Interviewer: The target is a PTS EIIA type-2 domain-containing protein from Bacilli: MGVKNETEFSIADVITEELIYLEMKAKTKEEVVRELSELLEKNGSITNVDEFLKDVFQREKEGMTGIGNGLAIPHGKSKSVLKTCLAVGKVSTPIKWETLDDQPVQVIILFAVKDTDANTVHIKLLQKVAMLLAEETFIDNLIHATTKTEFMALLAKEPSE

The starting nanobody, numbered sequentially along its chain, is: DVQLVESGGGSVQAGGSLRLSCAASGRTSIIRGLAWFRQAPGKEREFVVAISWNGRTTSYADSVKGRFTISVDNAKDTVYLQMNSLKPEDTAVYYCAAGLFGALTGDEYLYWGLGTQVTVSS

Folding the sequences together gives this model.
């Protein structure tokens, strides 16, 4: 945990290629979230998949996380999270998800948020994602990316300010 | 960036009505959801209502259901809150918030207005 200035936080600090799962075979929202959660556990980011899933699906009841154009951003703020991070998946076949535009989802960015980070780090990550979304091609670039290196580059891109 | 400006606040007698507006400007294309929150003196900020930017989904706090109505006019990038049958308990500063989601909690909203005062007297 060290002492760190919150304004220096970036998406590159919270994702690695080991947390990217291309070509997922999951067919439902529930399967996608479980598979990404299992990836998080394998990498030591969460301590309990079932506990984390409860927190993610509790949040799903509180409002849509599908933001349109094939992207969903589910998230769990959970005591089971050891280190705040992202897991990213791309499904082979678009899946049903509660979304703004009623379109199925192809790319999922799952936020695993440590309880102590919920009011600071979490918001900063969402702000950075929102700034990436200001680039009109961002979602299309994610959908068409075929390697983990490409995904990392897109997610780590610093928005123009 | 997105800027939010509330208007329409004021003083009204119990039983009266007010209509609040929240005008969004800047990079409004990234907004996916808006909400109204309110904060009375000495109390925590509380959720009032949320709406998706396309107007298709809404969620109201139980304390305002049937009295308050939210709507969105995408041509003007403006969200409205019609408040009817106002009670003294509705007295608060009302804040507009926007973000990627229409959520029930304030911790996911990225942009906030400065608020508009609503005062309901007996």

Designer: Every structure and binding outcome discussed here is a computed prediction, not a measurement.

Interviewer: The first step makes the swaps R32L, T57I and L110E in the binder. What happens?

Designer: The calculation strongly disfavors them. In CDR1, R32 hydrogen-bonds to the backbone of target I67, whereas leucine can only rest against target I67 and L100. In CDR2, I57 keeps the contact with target M64. In CDR3, E110 still meets target L126 and Q127, but brings a charge to a partly greasy surface. Binder F101 also loses contact with target I67. The lost bond or the new charge could each be costly.

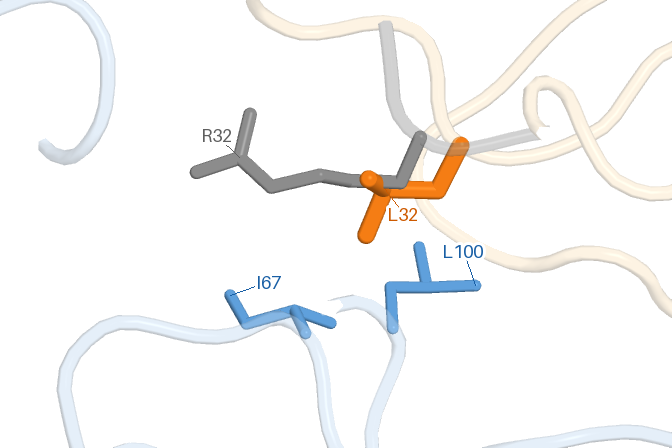
The R32L swap beside target I67 and L100, with the old side chain in gray, the new one in orange and target residues in blue. These views use one predicted model apiece and draw its polar contacts as dashes; the discussion ignores those that don't recur across predictions.

Interviewer: From the starting design again, what about I30L, R32V and L100F?

Designer: The predicted effect is strongly negative, and no reliable binding arrangement emerges. Originally, binder I30 in CDR1 lies against target A130 and A134, and binder L100 in CDR3 against target A130 and L133. A phenyl ring may fit that helical surface poorly, and valine cannot supply arginine's hydrogen bond, but both explanations are inferences.

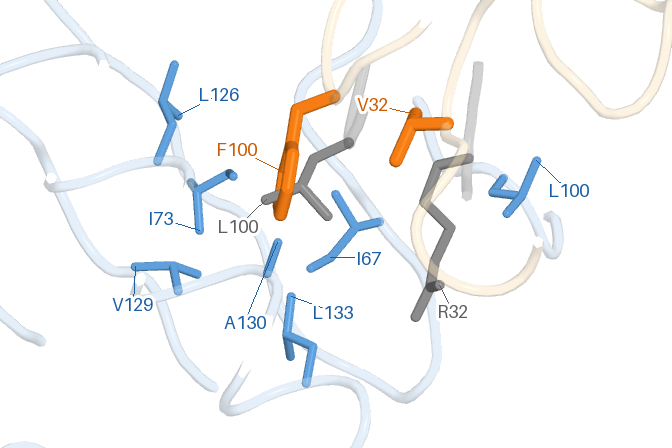
Binder swaps L100F and R32V, with target residues including I67, L100, A130 and L133.

Interviewer: How do I30L, T105F and E108R fare?

Designer: They are heavily disfavored, leaving the binder's placement uncertain. In CDR3, T105 only grazes target E62, but E108 forms salt bridges with target R59 and K77 and a hydrogen bond with target H75. Arginine would bring a positive charge among positive neighbors, so repulsion is plausible, though the other swaps may contribute.

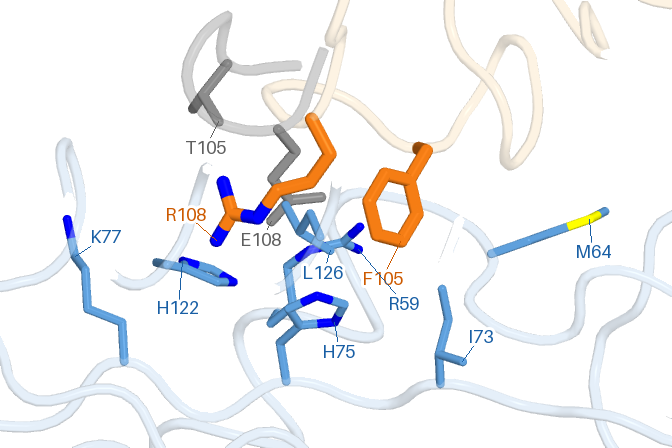
Binder swaps E108R and T105F, with target residues including R59, H75 and K77.

Interviewer: And L100Y, D107E and E108M, all in CDR3?

Designer: That step has a large negative predicted effect, with no dependable model of the complex. Methionine cannot form E108's salt bridges, and lengthening binder D107 may disturb its own bridge to target K77. Tyrosine also asks the leucine's site beside target A130 and L133 to accept a larger ring with a polar tip.

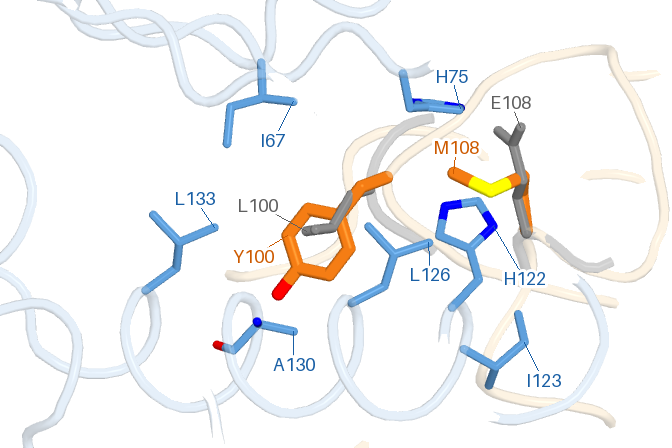
Binder swaps E108M and L100Y, with the variant laid onto the earlier design's pose near target H75, L126, A130 and L133.

Interviewer: What comes of S52G, R56F and E108T?

Designer: The predicted effect is about neutral, so the starting design stays. In CDR2, G52 hardly reaches target L100, and F56 gives up the salt bridge to target D102. Binder T108 loses its salt bridges too, resting instead on target H75 and L126. Meanwhile binder I30 gains target M131, and binder L110 gains target I123. Either those bridges are dispensable or the new packing compensates.

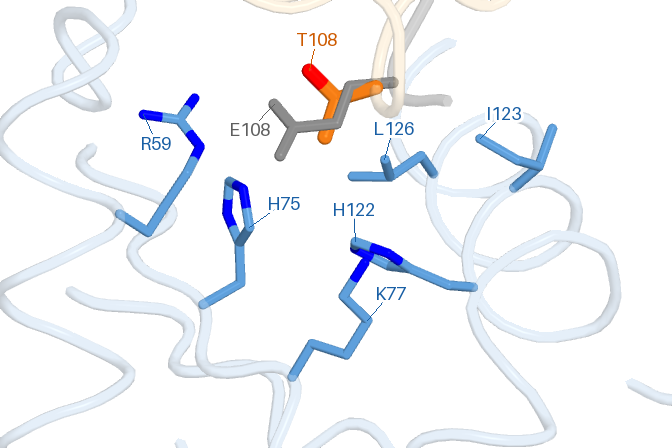
Binder swap E108T, with target residues including R59, H75, K77 and L126.

Interviewer: Suppose the swaps are F101V, Y109R and Y111W?

Designer: They are strongly disfavored by the calculation, which cannot place the binder with confidence. Neither CDR3 tyrosine has a consistent target contact, but binder F101 nestles among target T65, I67, I73, H75 and L126. Valine may be too small for that largely hydrophobic site. The tyrosines could also matter indirectly, by supporting the loop's shape.

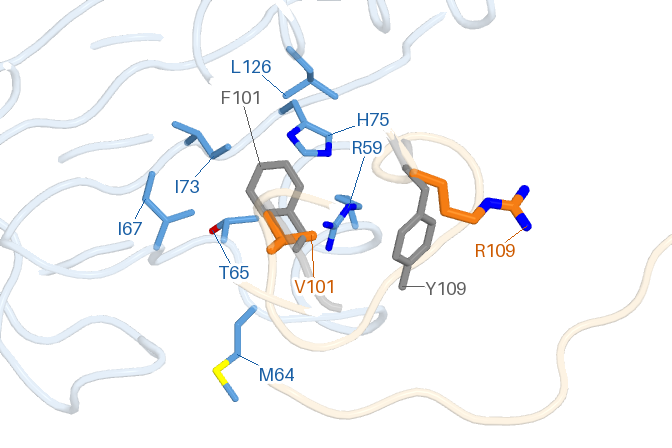
Binder swaps F101V and Y109R, with target residues including T65, I67, I73, H75 and L126.

Interviewer: What about T57R, F101I and E108Y?

Designer: The calculation is roughly indifferent, and they are not kept. Binder R57 still touches target M64, while I101 retains only target T65 and I73. Binder Y108 trades its salt bridges for a hydrogen bond to target R59 and packing against target R59, H75, K77 and H122. The binder's backbone gains a bond from G102 to target R59 and loses one from L104 to target E62. So position 101 can do without a ring, at least in this company.

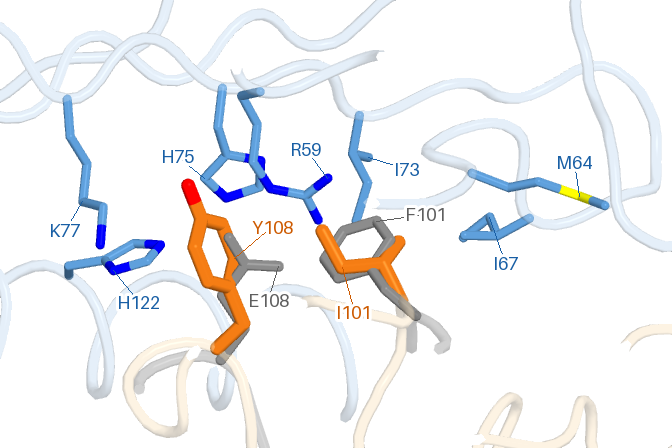
Binder swaps E108Y and F101I, with target residues including R59, I73, H75, K77 and H122.

Interviewer: How does the step with I30S, L100Y and A103V turn out?

Designer: Its predicted effect is sharply negative, with no trustworthy placement. Serine would remove hydrophobic surface facing target A130 and A134, while tyrosine may crowd the same helix. Binder A103 in CDR3 only brushes target R59 and E62, so its contacts say little about the valine.

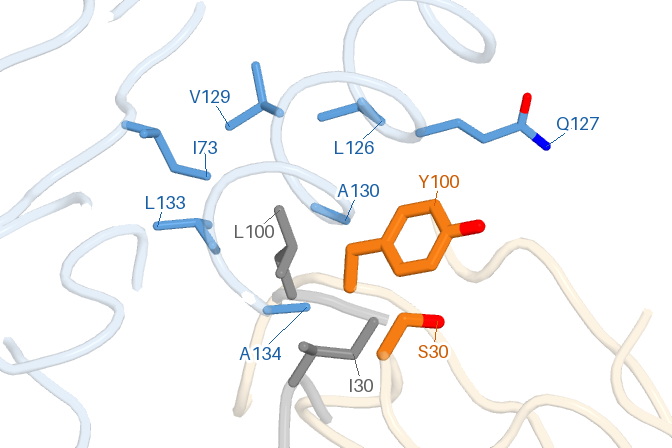
Binder swaps L100Y and I30S, with target residues including A130, L133 and A134.

Interviewer: And L100E, E108Q and Y111F?

Designer: These are heavily disfavored, and the complex is again uncertain. Glutamate would put a charge against nonpolar target A130 and L133. Glutamine removes the charge at binder 108, but uncharged threonine and tyrosine are tolerated there in other combinations. Suspicion therefore falls mostly on binder L100E.

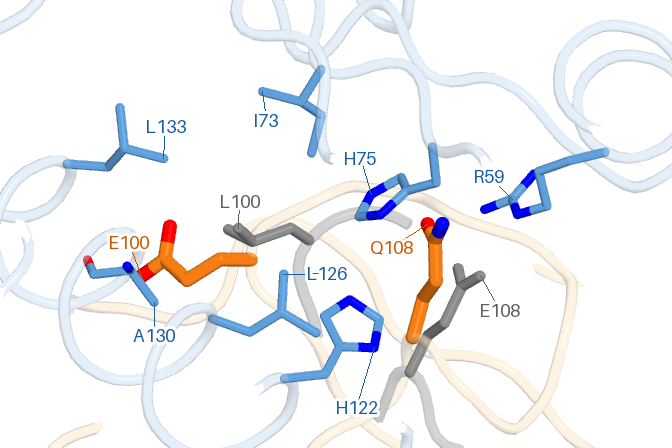
Binder swaps E108Q and L100E, with target residues including R59, H75, A130 and L133.

Interviewer: What does L104R do alone?

Designer: It is favored by the calculation and gives the best design so far. Both residues at this CDR3 position lie against target E62 and share a backbone-to-backbone hydrogen bond with it, so the contacts don't explain the gain. A positive side chain may suit that acidic neighbor better than a greasy one, although no salt bridge appears.

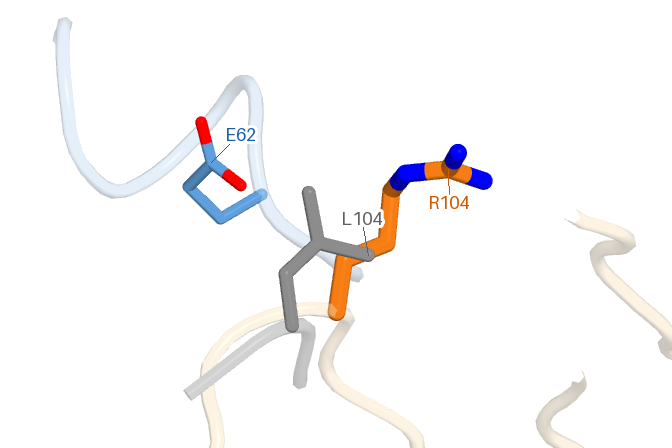
Binder swap L104R beside target E62.

Interviewer: With R104 in place, what about R27V, E108D and L110I?

Designer: The predicted effect is positive, and all three carry forward. In CDR1, V27 only skims target M131 and A134, as R27 does by this stage. The shorter binder D108 keeps the salt bridge to target R59 and the hydrogen bond to target H75, loses target K77, and adds a hydrogen bond to target H122. Binder I110 covers target L126 and Q127 as leucine does.

Elsewhere, framework D1 gains a hydrogen bond to target Q127, and binder R32 picks up packing against target L100 as binder S52 loses it. No single swap can take the credit.

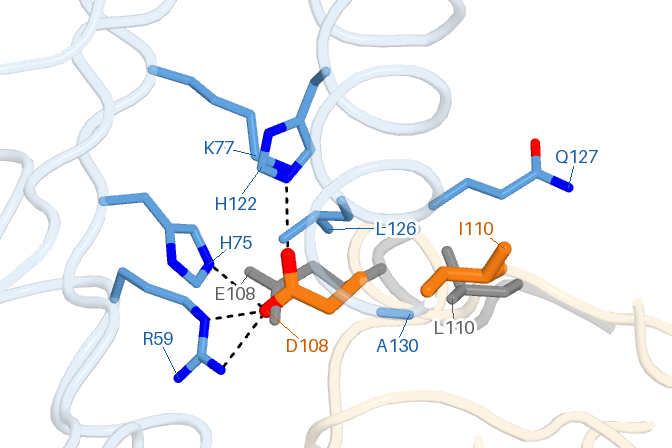
Binder swaps E108D and L110I, with target residues including R59, H75, H122, L126 and Q127.

Interviewer: On that design, what follows from G102W, R104P and T105V?

Designer: The calculation favors them, making this the best design so far. Binder G102 has no stable contact, whereas tryptophan lays its broad ring against hydrophobic target M64 and L100. Binder V105 now settles against target E62. P104, which has no backbone NH, loses the hydrogen bond to that glutamate and scarcely meets it. Binder T57 lets go of target M64, and D108 loses its packing on target H75 and its bond to target H122. The new packing may outweigh these losses, and proline may stiffen CDR3, but their shares can't be separated.

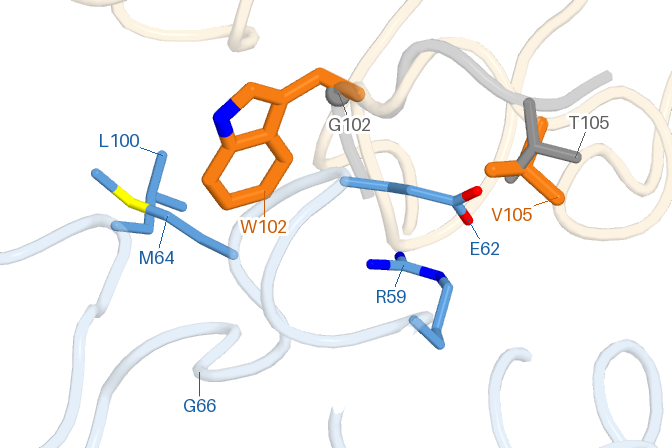
Binder swaps G102W and T105V, with target residues including E62, M64 and L100.

Interviewer: What about P104I by itself?

Designer: It is disfavored, so proline stays. Isoleucine restores both the backbone bond and the packing with target E62. However, binder W102 trades its packing on target M64 for a backbone bond to it and contact with target G63. Proline may hold the loop in a shape that better suits the tryptophan. Extra hydrogen bonds do not guarantee a better prediction.

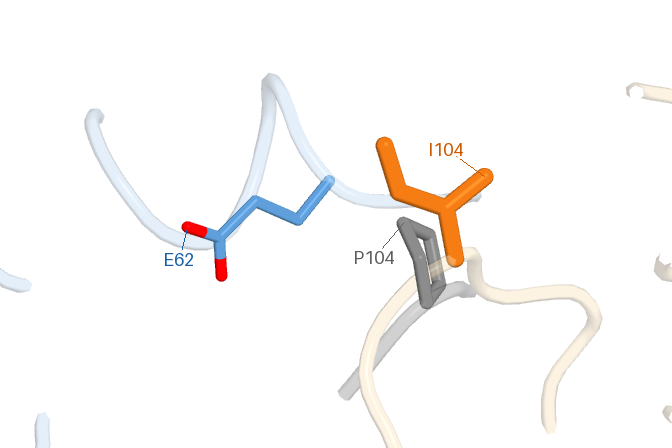
Binder swap P104I beside target E62.

Interviewer: How do I30W, L100P and D108E compare with the best design so far?

Designer: Their predicted effect is strongly negative, and they are dropped. Binder W30 touches target L133 in place of A130 and A134. Binder P100 loses leucine's contacts with target A130 and L133 and only grazes target I67, while W102 leaves target M64 and L100 for G63. Binder E108 regains the salt bridge to target K77, which apparently cannot offset so much lost hydrophobic packing.

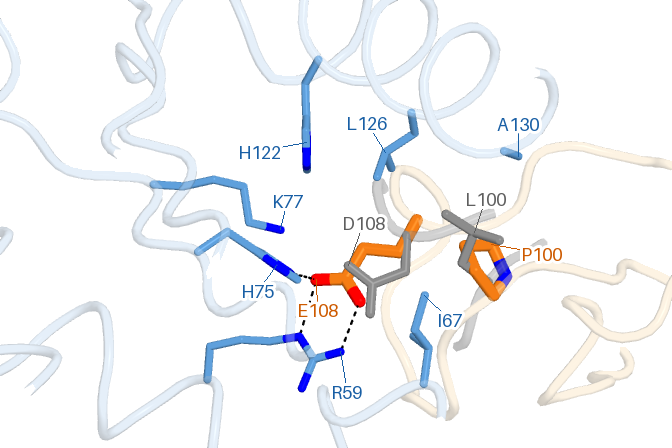
Binder swaps D108E and L100P, with target residues including R59, I67, H75, K77 and A130.

Interviewer: And V27R, R56F and I110T?

Designer: The calculation disfavors this step, so nothing changes. Binder R27 gains packing on target M131 and E161, plus hydrogen bonds to the backbone of target S160 and E161. Those lie at the chain's end, where flexibility may make bonds worth little. Binder F56 loses the salt bridge to target D102, and T110 keeps target Q127 but loses L126. Since R56F also appears in a neutral step, the smaller, more polar residue at 110 is a reasonable but unproven suspect.

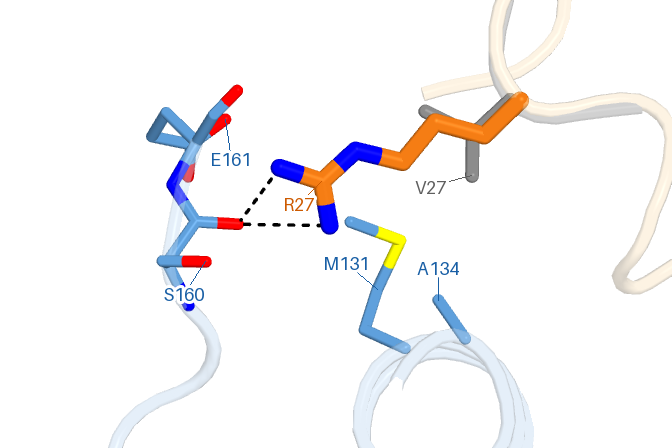
Binder swap V27R, with target M131, A134, S160 and E161.

Interviewer: Which design is best overall?

Designer: The one carrying R27V, G102W, L104P, T105V, E108D and L110I. It is strongly favored over the start, and its interface is predicted with confidence. Its sequence is: DVQLVESGGGSVQAGGSLRLSCAASGVTSIIRGLAWFRQAPGKEREFVVAISWNGRTTSYADSVKGRFTISVDNAKDTVYLQMNSLKPEDTAVYYCAAGLFWAPVGDDYIYWGLGTQVTVSS

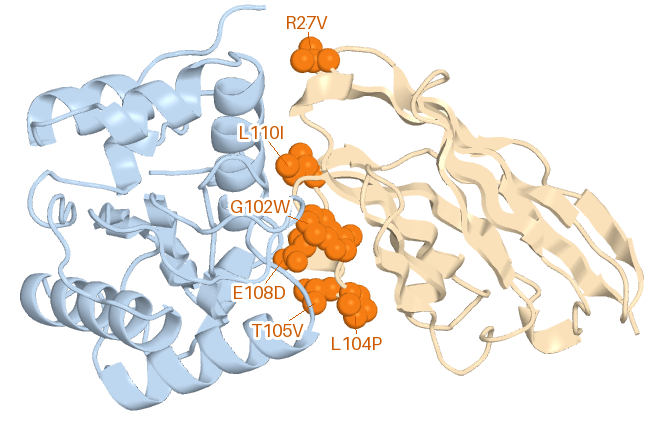
The whole final complex, with the target in pale blue, the binder in pale orange and side chains that differ from the start as orange spheres.

Interviewer: What does this target want from a binder?

Designer: The predictions favor well-fitted hydrophobic side chains, mostly from CDR3. Binder L100 and I30 cover the target helix around A130, F101 fills the site by target I67 and I73, W102 lies on target M64 and L100, and I110 meets target L126. Near target E62, they favor arginine over leucine at binder 104, or proline over isoleucine when W102 and V105 are present.

Polar contacts complete the interface. Binder R32 bonds to the backbone of target I67, R56 pairs with target D102, and D107 and D108 face target K77 and R59. Binder 108 seems adaptable, accepting either acid and, in some combinations, threonine or tyrosine.

The predictions argue against replacing binder I30, R32 or L100, shrinking 101 to valine, putting arginine at 108, or making 110 polar. Each of those warnings comes from swaps made in groups, so it marks a likely risk without establishing a cause.